# Fitting a minibinder to an archaeal UBA domain-containing protein

The target is a UBA domain-containing protein from Archaea, possibly a single domain of it. Its largely helical binding site mixes leucines and isoleucines with lysines and glutamates. A binder faces the problem of covering nonpolar side chains while accommodating the charged groups beside them. All structures and outcomes here come from computational prediction, and none has been measured experimentally.

Target sequence: MLQKKILEIVENQIRENNPKETKETLIRLRNLGYNRQDALQKIGTVVEEEIYDVLKHKEKFNKERFIRKLFTLK

Starting binder: MSEKIKNLRKRAENLSDSTRRERILEILDEVEEIGDDEVADKMEELFDKFPDDASALVLADAIVGLSPEEIREAKESMDDDLRELFEEVLDEID

Backbone model:
């Protein structure tokens, strides 16, 4: 199931602290009141949106763009 | 006016994932405007297979109609983890 695979990517980023902003975003969302699973799901939408942009808009994967989207999560 | 789009909107509003729900509703508006029956058919198929997997629905819109060259170019821009995910997306959606 794609949703699980996306969450595995997010978990790997957190485990490796790469990018460090993913773990920072998890902590921030948890402080806003989201449980861990809901926070991970929100971070997963950023992974999806980046893949969507690469495929639909013919863009290159962009780490800085990914990080900026993480900062917009509320 | 497609009855299919009306049903897809209704099912999308019941998705448990509120963040992806909004994105899917935007995609459905675009599909209706363009009249992209291929994407609508694929989304209906994926709703039946995976009733609450919003990720599959979002990515179906991006993948339907890609040529083998476009797929190859997309993979070249991805790191190993994303490329593996993308290949799984292709397998599940196709």

Each variant is made from, and compared with, the baseline, meaning the best design so far.

## The surface around target V54 and L55

The first variant is M78->L + E92->K. Binder M78, in a loop, grazes target V54 and L55, while E92 in helix 6 packs against target M1 and L2 and hydrogen-bonds to their backbone. Carrying both substitutions, the binder is predicted to interact far more strongly than the starting design, and it becomes the baseline. L78 settles against V54, whereas K92 retains only the packing on L2. Branched leucine may fit the nonpolar surface better, but the contacts do not fully explain the gain or apportion it.

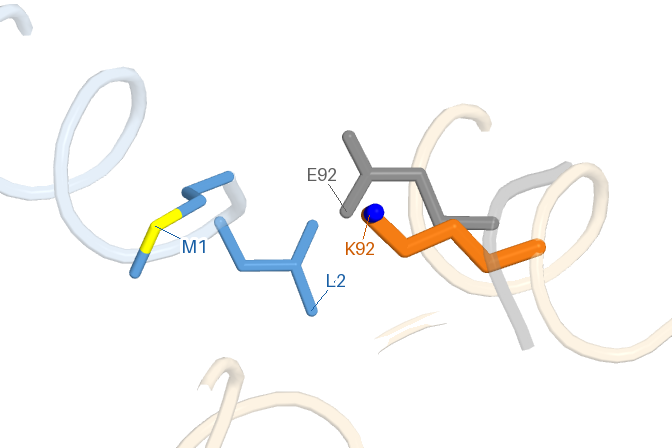
Binder E92->K beside target M1 and L2, with the old side chain gray, the new one orange and target residues blue. Dashes in these pictures mark polar contacts in a single prediction; a bond that most other predictions lack is treated as absent in the text.

Next comes A74->I in helix 5, where the alanine only just reaches target L55. Computed scoring places this variant above the baseline, so it is carried forward. I74 packs against L55, and binder L66 and L78 gain contacts with target K58 and I51, although L85 loses I51. The larger hydrocarbon side chain probably fills space that alanine leaves open.

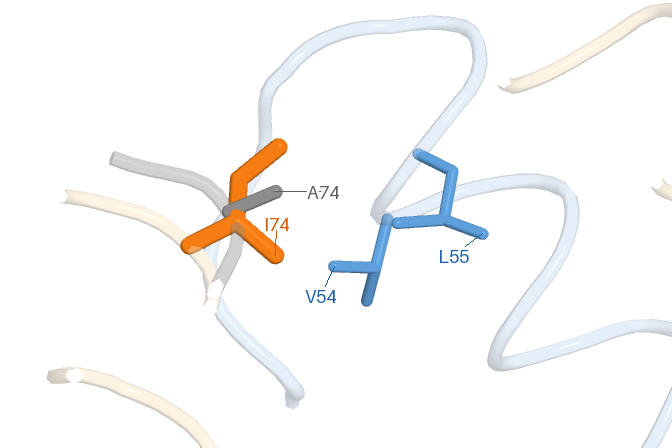
Binder A74->I with target V54 and L55.

In the same helix, E70->Y replaces a glutamate that lies against target K58 and forms a salt bridge with it. The Y70 form is predicted to perform worse than the baseline and is set aside. Tyrosine still packs on K58 and adds a hydrogen bond to the backbone of target V54, but these apparently do not repay the lost charge pair.

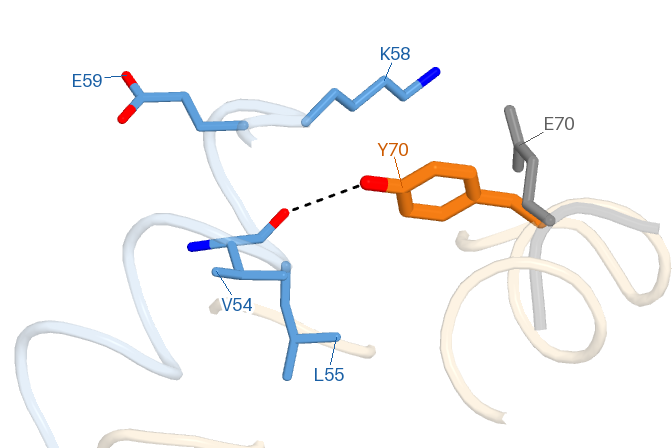
Binder E70->Y with target V54, L55, K58 and E59.

D52->E + I63->M alters a loop residue resting on target M1 and a helix 4 residue resting on target L55. According to the structural model, the pair decreases binding, and the baseline stands. E52 only brushes M1, while M63 still contacts L55. The looser M1 contact or a poorer fit of the long methionine could be responsible.

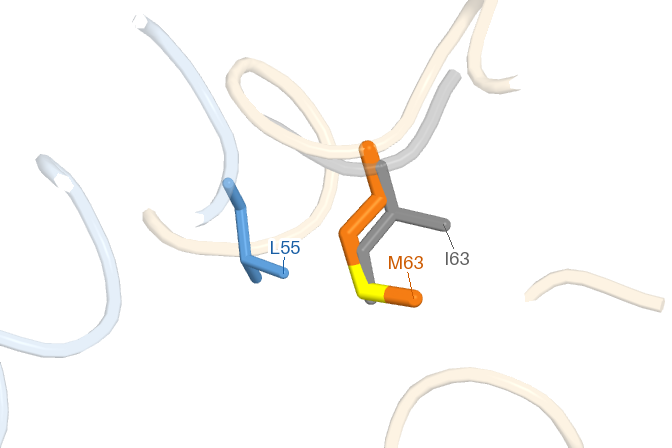
Binder I63->M with target L55.

## Target E48 and the N-terminal helix

In R20->Y + L85->V, the binder's helix 2 arginine starts out salt-bridged to target E48, and its helix 6 leucine contacts target L2, K5, I6 and I9. Carrying these substitutions, the binder forms a far weaker predicted interaction, and the variant is discarded. The model cannot place it reliably, so there are no new contacts to read. Removing a charge partner and shortening a central nonpolar side chain are both plausible causes.

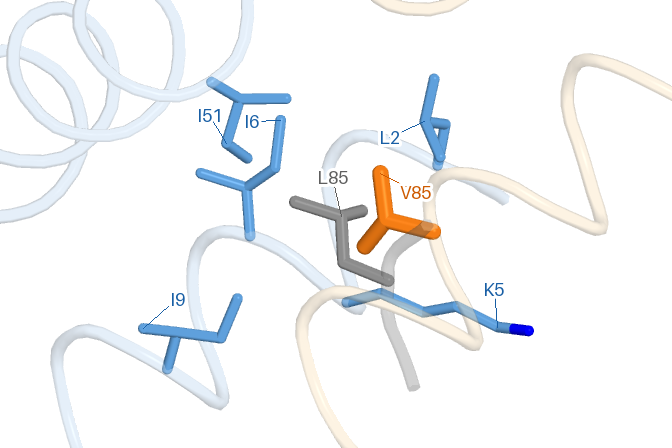
Binder L85->V with target L2, K5, I6, I9 and I51.

L78->G + E88->R changes the loop leucine that covers target I51 and a helix 6 glutamate that touches target L2. Computed scoring puts the pair far below the baseline, which is retained. G78 makes no lasting contact, R88 lies against target K5, and binder V58 and D61 lose their packing on target Y52. Glycine removes nonpolar cover and may loosen the loop, while arginine brings positive charge near a lysine. Either could contribute.

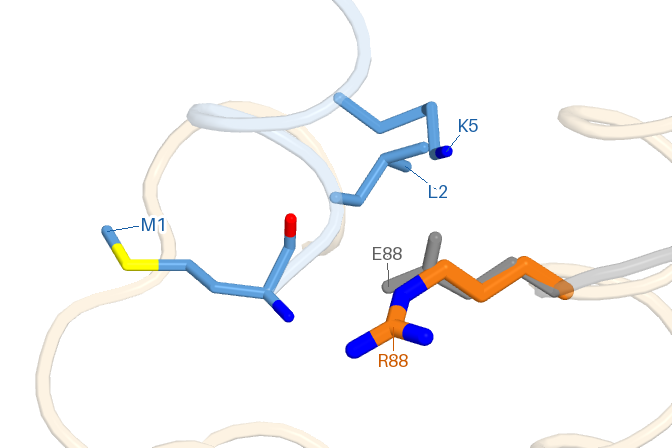
Binder E88->R with target M1, L2 and K5.

K10->E + S55->E combines a helix 1 position lacking steady target contact with a helix 4 serine that touches target L2 and hydrogen-bonds to target E48. This form is predicted to perform far worse than the baseline and is dropped. E10 stays out of contact. E55 reaches target L2, Q3, I6 and E48, but puts its carboxylate near that of E48. Repulsion is a likely cause, though the substitution at position 10 may add to the loss.

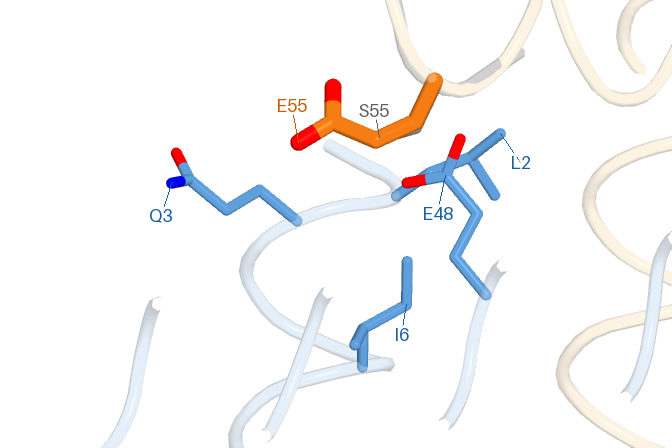
Binder S55->E with target L2, Q3, I6 and E48.

## The L55 patch and the binder's outer positions

In E26->D + I63->V, the helix 2 glutamate has no steady target contact, and the isoleucine rests on target L55. According to the structural model, the pair increases binding, and it becomes the baseline. D26 remains off the interface, V63 keeps the L55 contact, and binder L85 regains target I51 while losing L2. A smaller residue at position 63 may let the helices seat better, although an indirect effect of D26 cannot be excluded.

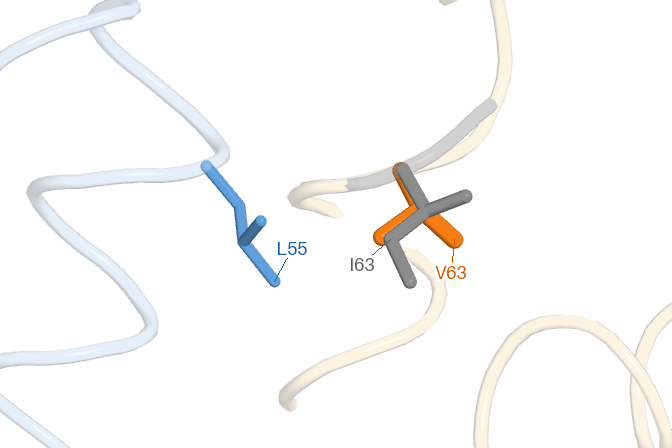
Binder I63->V with target L55.

E30->D + F86->L pairs another noncontacting helix 2 position with a helix 6 phenylalanine that packs against target L55. Carrying both, the binder forms a predicted interaction that roughly matches the baseline's, and neither is adopted. D30 stays clear of the target, while L86 maintains the L55 contact. This suggests that position 86 can supply its nonpolar surface without an aromatic ring.

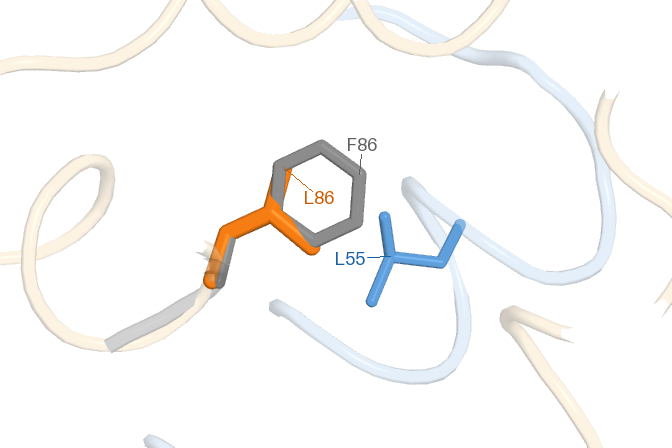
Binder F86->L with target L55.

V63->A further shortens the helix 4 side chain that meets target L55. Computed scoring places it about level with the baseline, so valine stays. A63 scarcely reaches L55, and binder S77 picks up a contact with target K60. Direct packing from position 63 seems dispensable, perhaps because binder A62, I74 and F86 also cover L55.

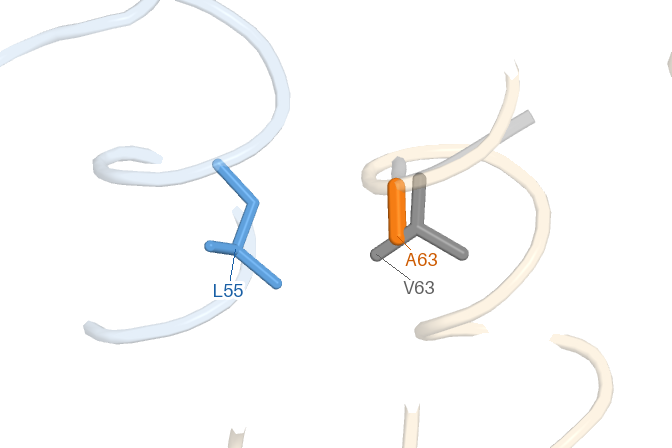
Binder V63->A with target L55.

E30->D + G65->R changes a helix 2 residue and a loop residue, neither in steady contact with the target. This form is predicted to perform on a par with the baseline and is not kept. Neither new side chain engages the target, which probably explains why the added positive charge matters so little.

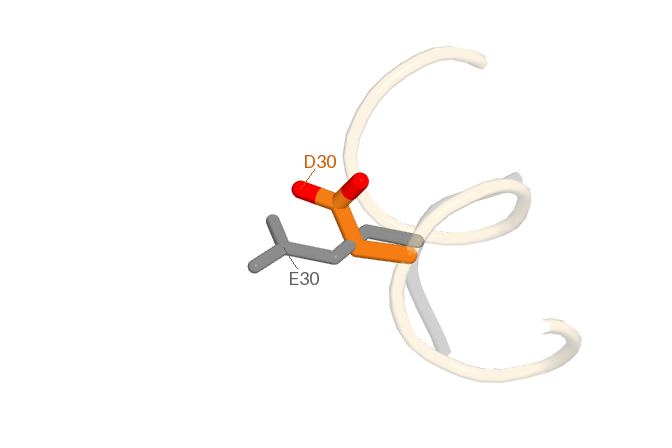
Binder E30->D, with no target residue near enough to be drawn.

E69->D shortens a helix 5 glutamate that likewise makes no lasting target contact. According to the structural model, binding is essentially unaffected, and the baseline is unchanged. D69 preserves the charge and remains off the interface, so little effect would be expected.

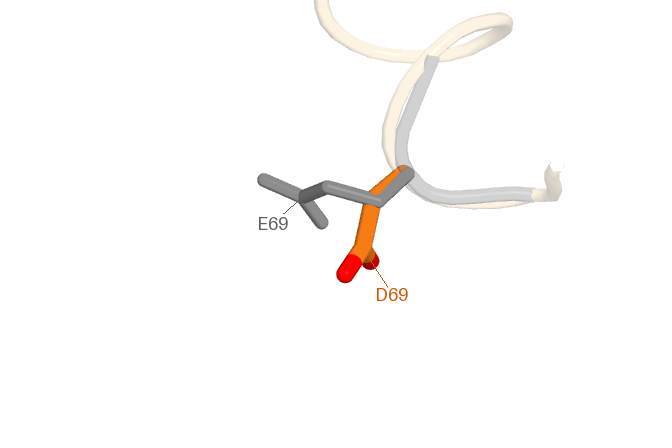
Binder E69->D, with no target residue within drawing range.

## Helix 6 and the E48 site

In R72->K + E88->A, the helix 5 arginine has no steady target partner, while the glutamate lies against target L2 and K5. Carrying this pair, the binder is predicted to interact about as strongly as the baseline, which stays in place. K72 makes no stable contact, and A88 still touches K5. The carboxylate at position 88 appears unnecessary, possibly because binder D81 and E84 already pair with K5 in the baseline.

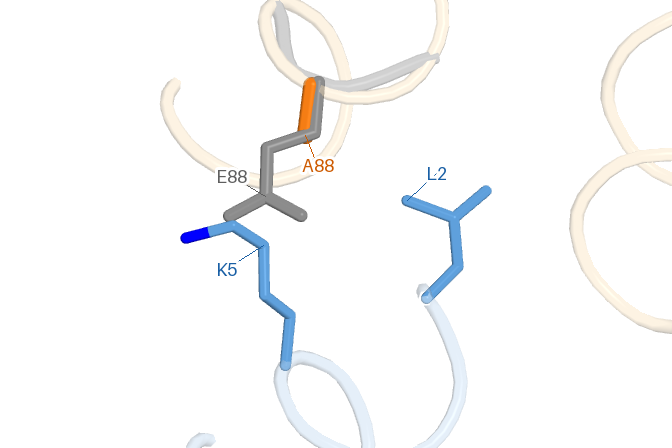
Binder E88->A with target L2 and K5.

D53->V + L82->V replaces a loop aspartate that touches target M1 and hydrogen-bonds to the L2 backbone, along with a helix 6 leucine packed against target I51 and F61. Computed scoring places the variant far below the baseline, and it is rejected. No dependable bound arrangement emerges. A valine side chain can neither hydrogen-bond like aspartate nor reach as far as leucine, so either substitution might undermine the interface.

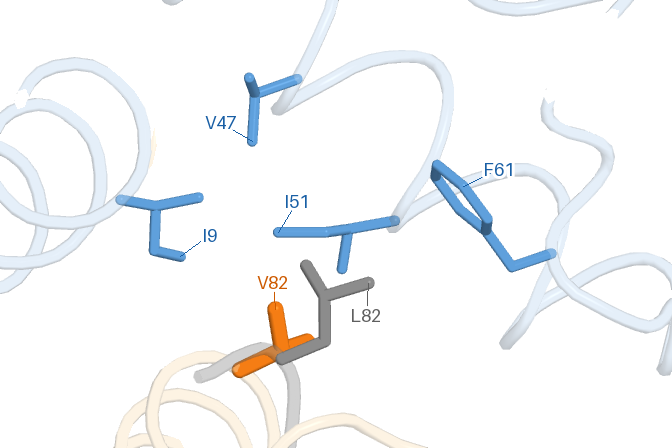
Binder L82->V with target I9, V47, I51 and F61.

R20->Y + A56->V changes the arginine salt-bridged to target E48 and a helix 4 alanine touching target L2. This form is predicted to perform worse than the baseline and is not retained. Y20 packs on E48 without pairing with its charge, V56 still touches L2, and binder S55 loses its hydrogen bond to E48. The loss of polar partners for E48 is a likely cause. The steeper fall with R20->Y + L85->V hints that shortening L85 carries its own cost, though the backgrounds differ.

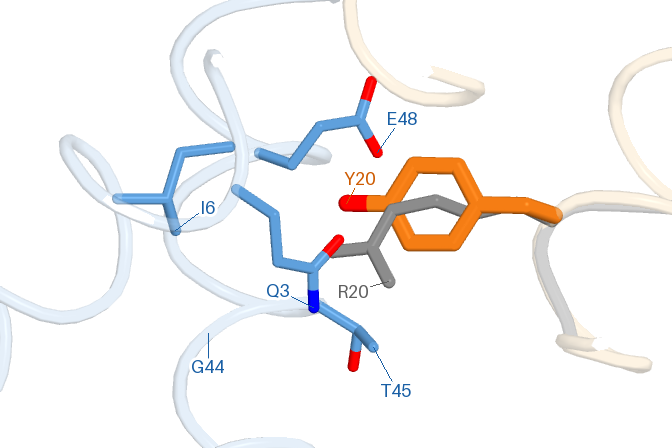
Binder R20->Y with target Q3, I6, G44, T45 and E48.

S55->E, now on its own, replaces the serine that hydrogen-bonds to target E48. According to the structural model, it decreases binding, so serine remains. E55 packs against target L2, Q3 and I6 but again sits close to E48, and binder L59 loses contact with E48 and I51. Exchanging a hydrogen bond for like-charge repulsion appears to outweigh the extra packing.

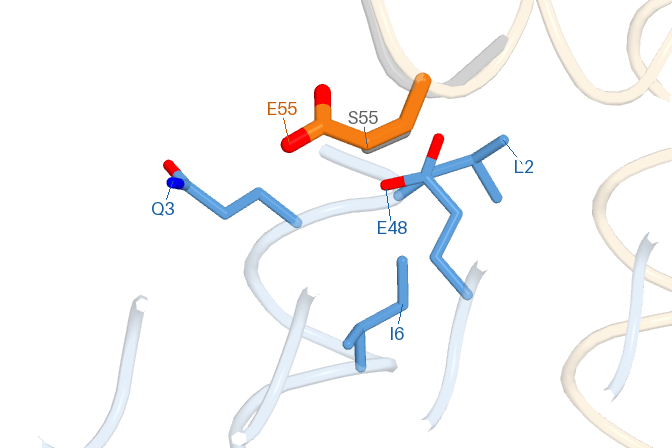
Binder S55->E with target L2, Q3, I6 and E48.

E69->D + E88->A combines the noncontacting helix 5 position with the glutamate that rests on target L2 and K5. Carrying both, the binder forms a predicted interaction comparable to the baseline's, and the baseline is kept. D69 stays out of contact and A88 touches only K5, again suggesting that a small neutral residue suffices at position 88.

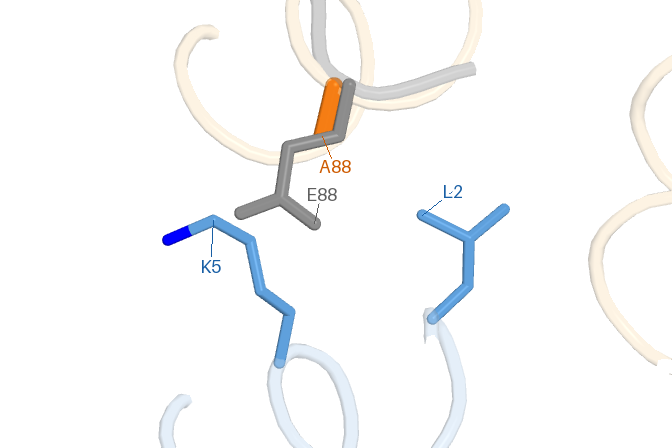
Binder E88->A with target L2 and K5.

## What the target asks of a binder

The best design carries E26->D + I63->V + A74->I + M78->L + E92->K. It is predicted to bind far better than the starting design, with a confidently modelled interface.

Final binder: MSEKIKNLRKRAENLSDSTRRERILDILDEVEEIGDDEVADKMEELFDKFPDDASALVLADAVVGLSPEEIREIKESLDDDLRELFEEVLDKID

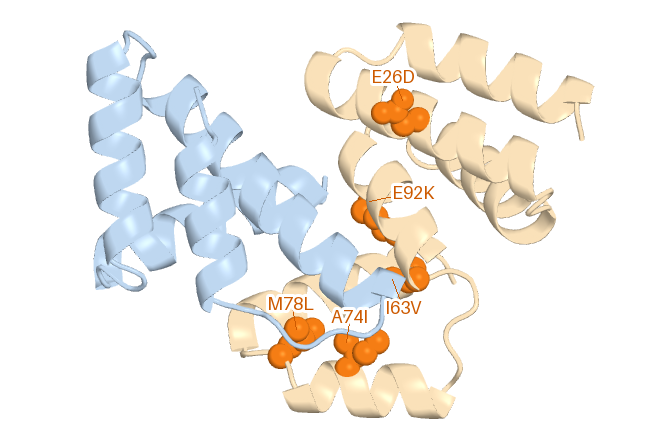
The final complex, with the target pale blue, the binder pale orange and side chains that differ from the start as orange spheres.

The predictions favor nonpolar cover across target I6, I9, I51, L55 and F61. Binder I74 against L55 is the one gain traced to a single substitution. Leucines at binder positions 78, 82 and 85 cover I51 and its surroundings, and every variant shortening one fares far worse, although each includes a second substitution. Position 86 accepts phenylalanine or leucine, and position 63 appears to suit valine or alanine. Binder V58, L59, D61 and A62 surround target Y52 in the model, but their alternatives are untested.

Among polar contacts, the predictions favor an acid at binder position 70 for target K58, a positive R20 and a small hydrogen-bonding S55 for target E48, and probably D53 for the backbone of target L2. Binder positions 30, 65, 69 and 72 tolerate the substitutions tried, and 88 tolerates alanine. The changes to avoid are placing an acid beside E48, trading salt bridges for aromatic packing, and trimming the central leucines.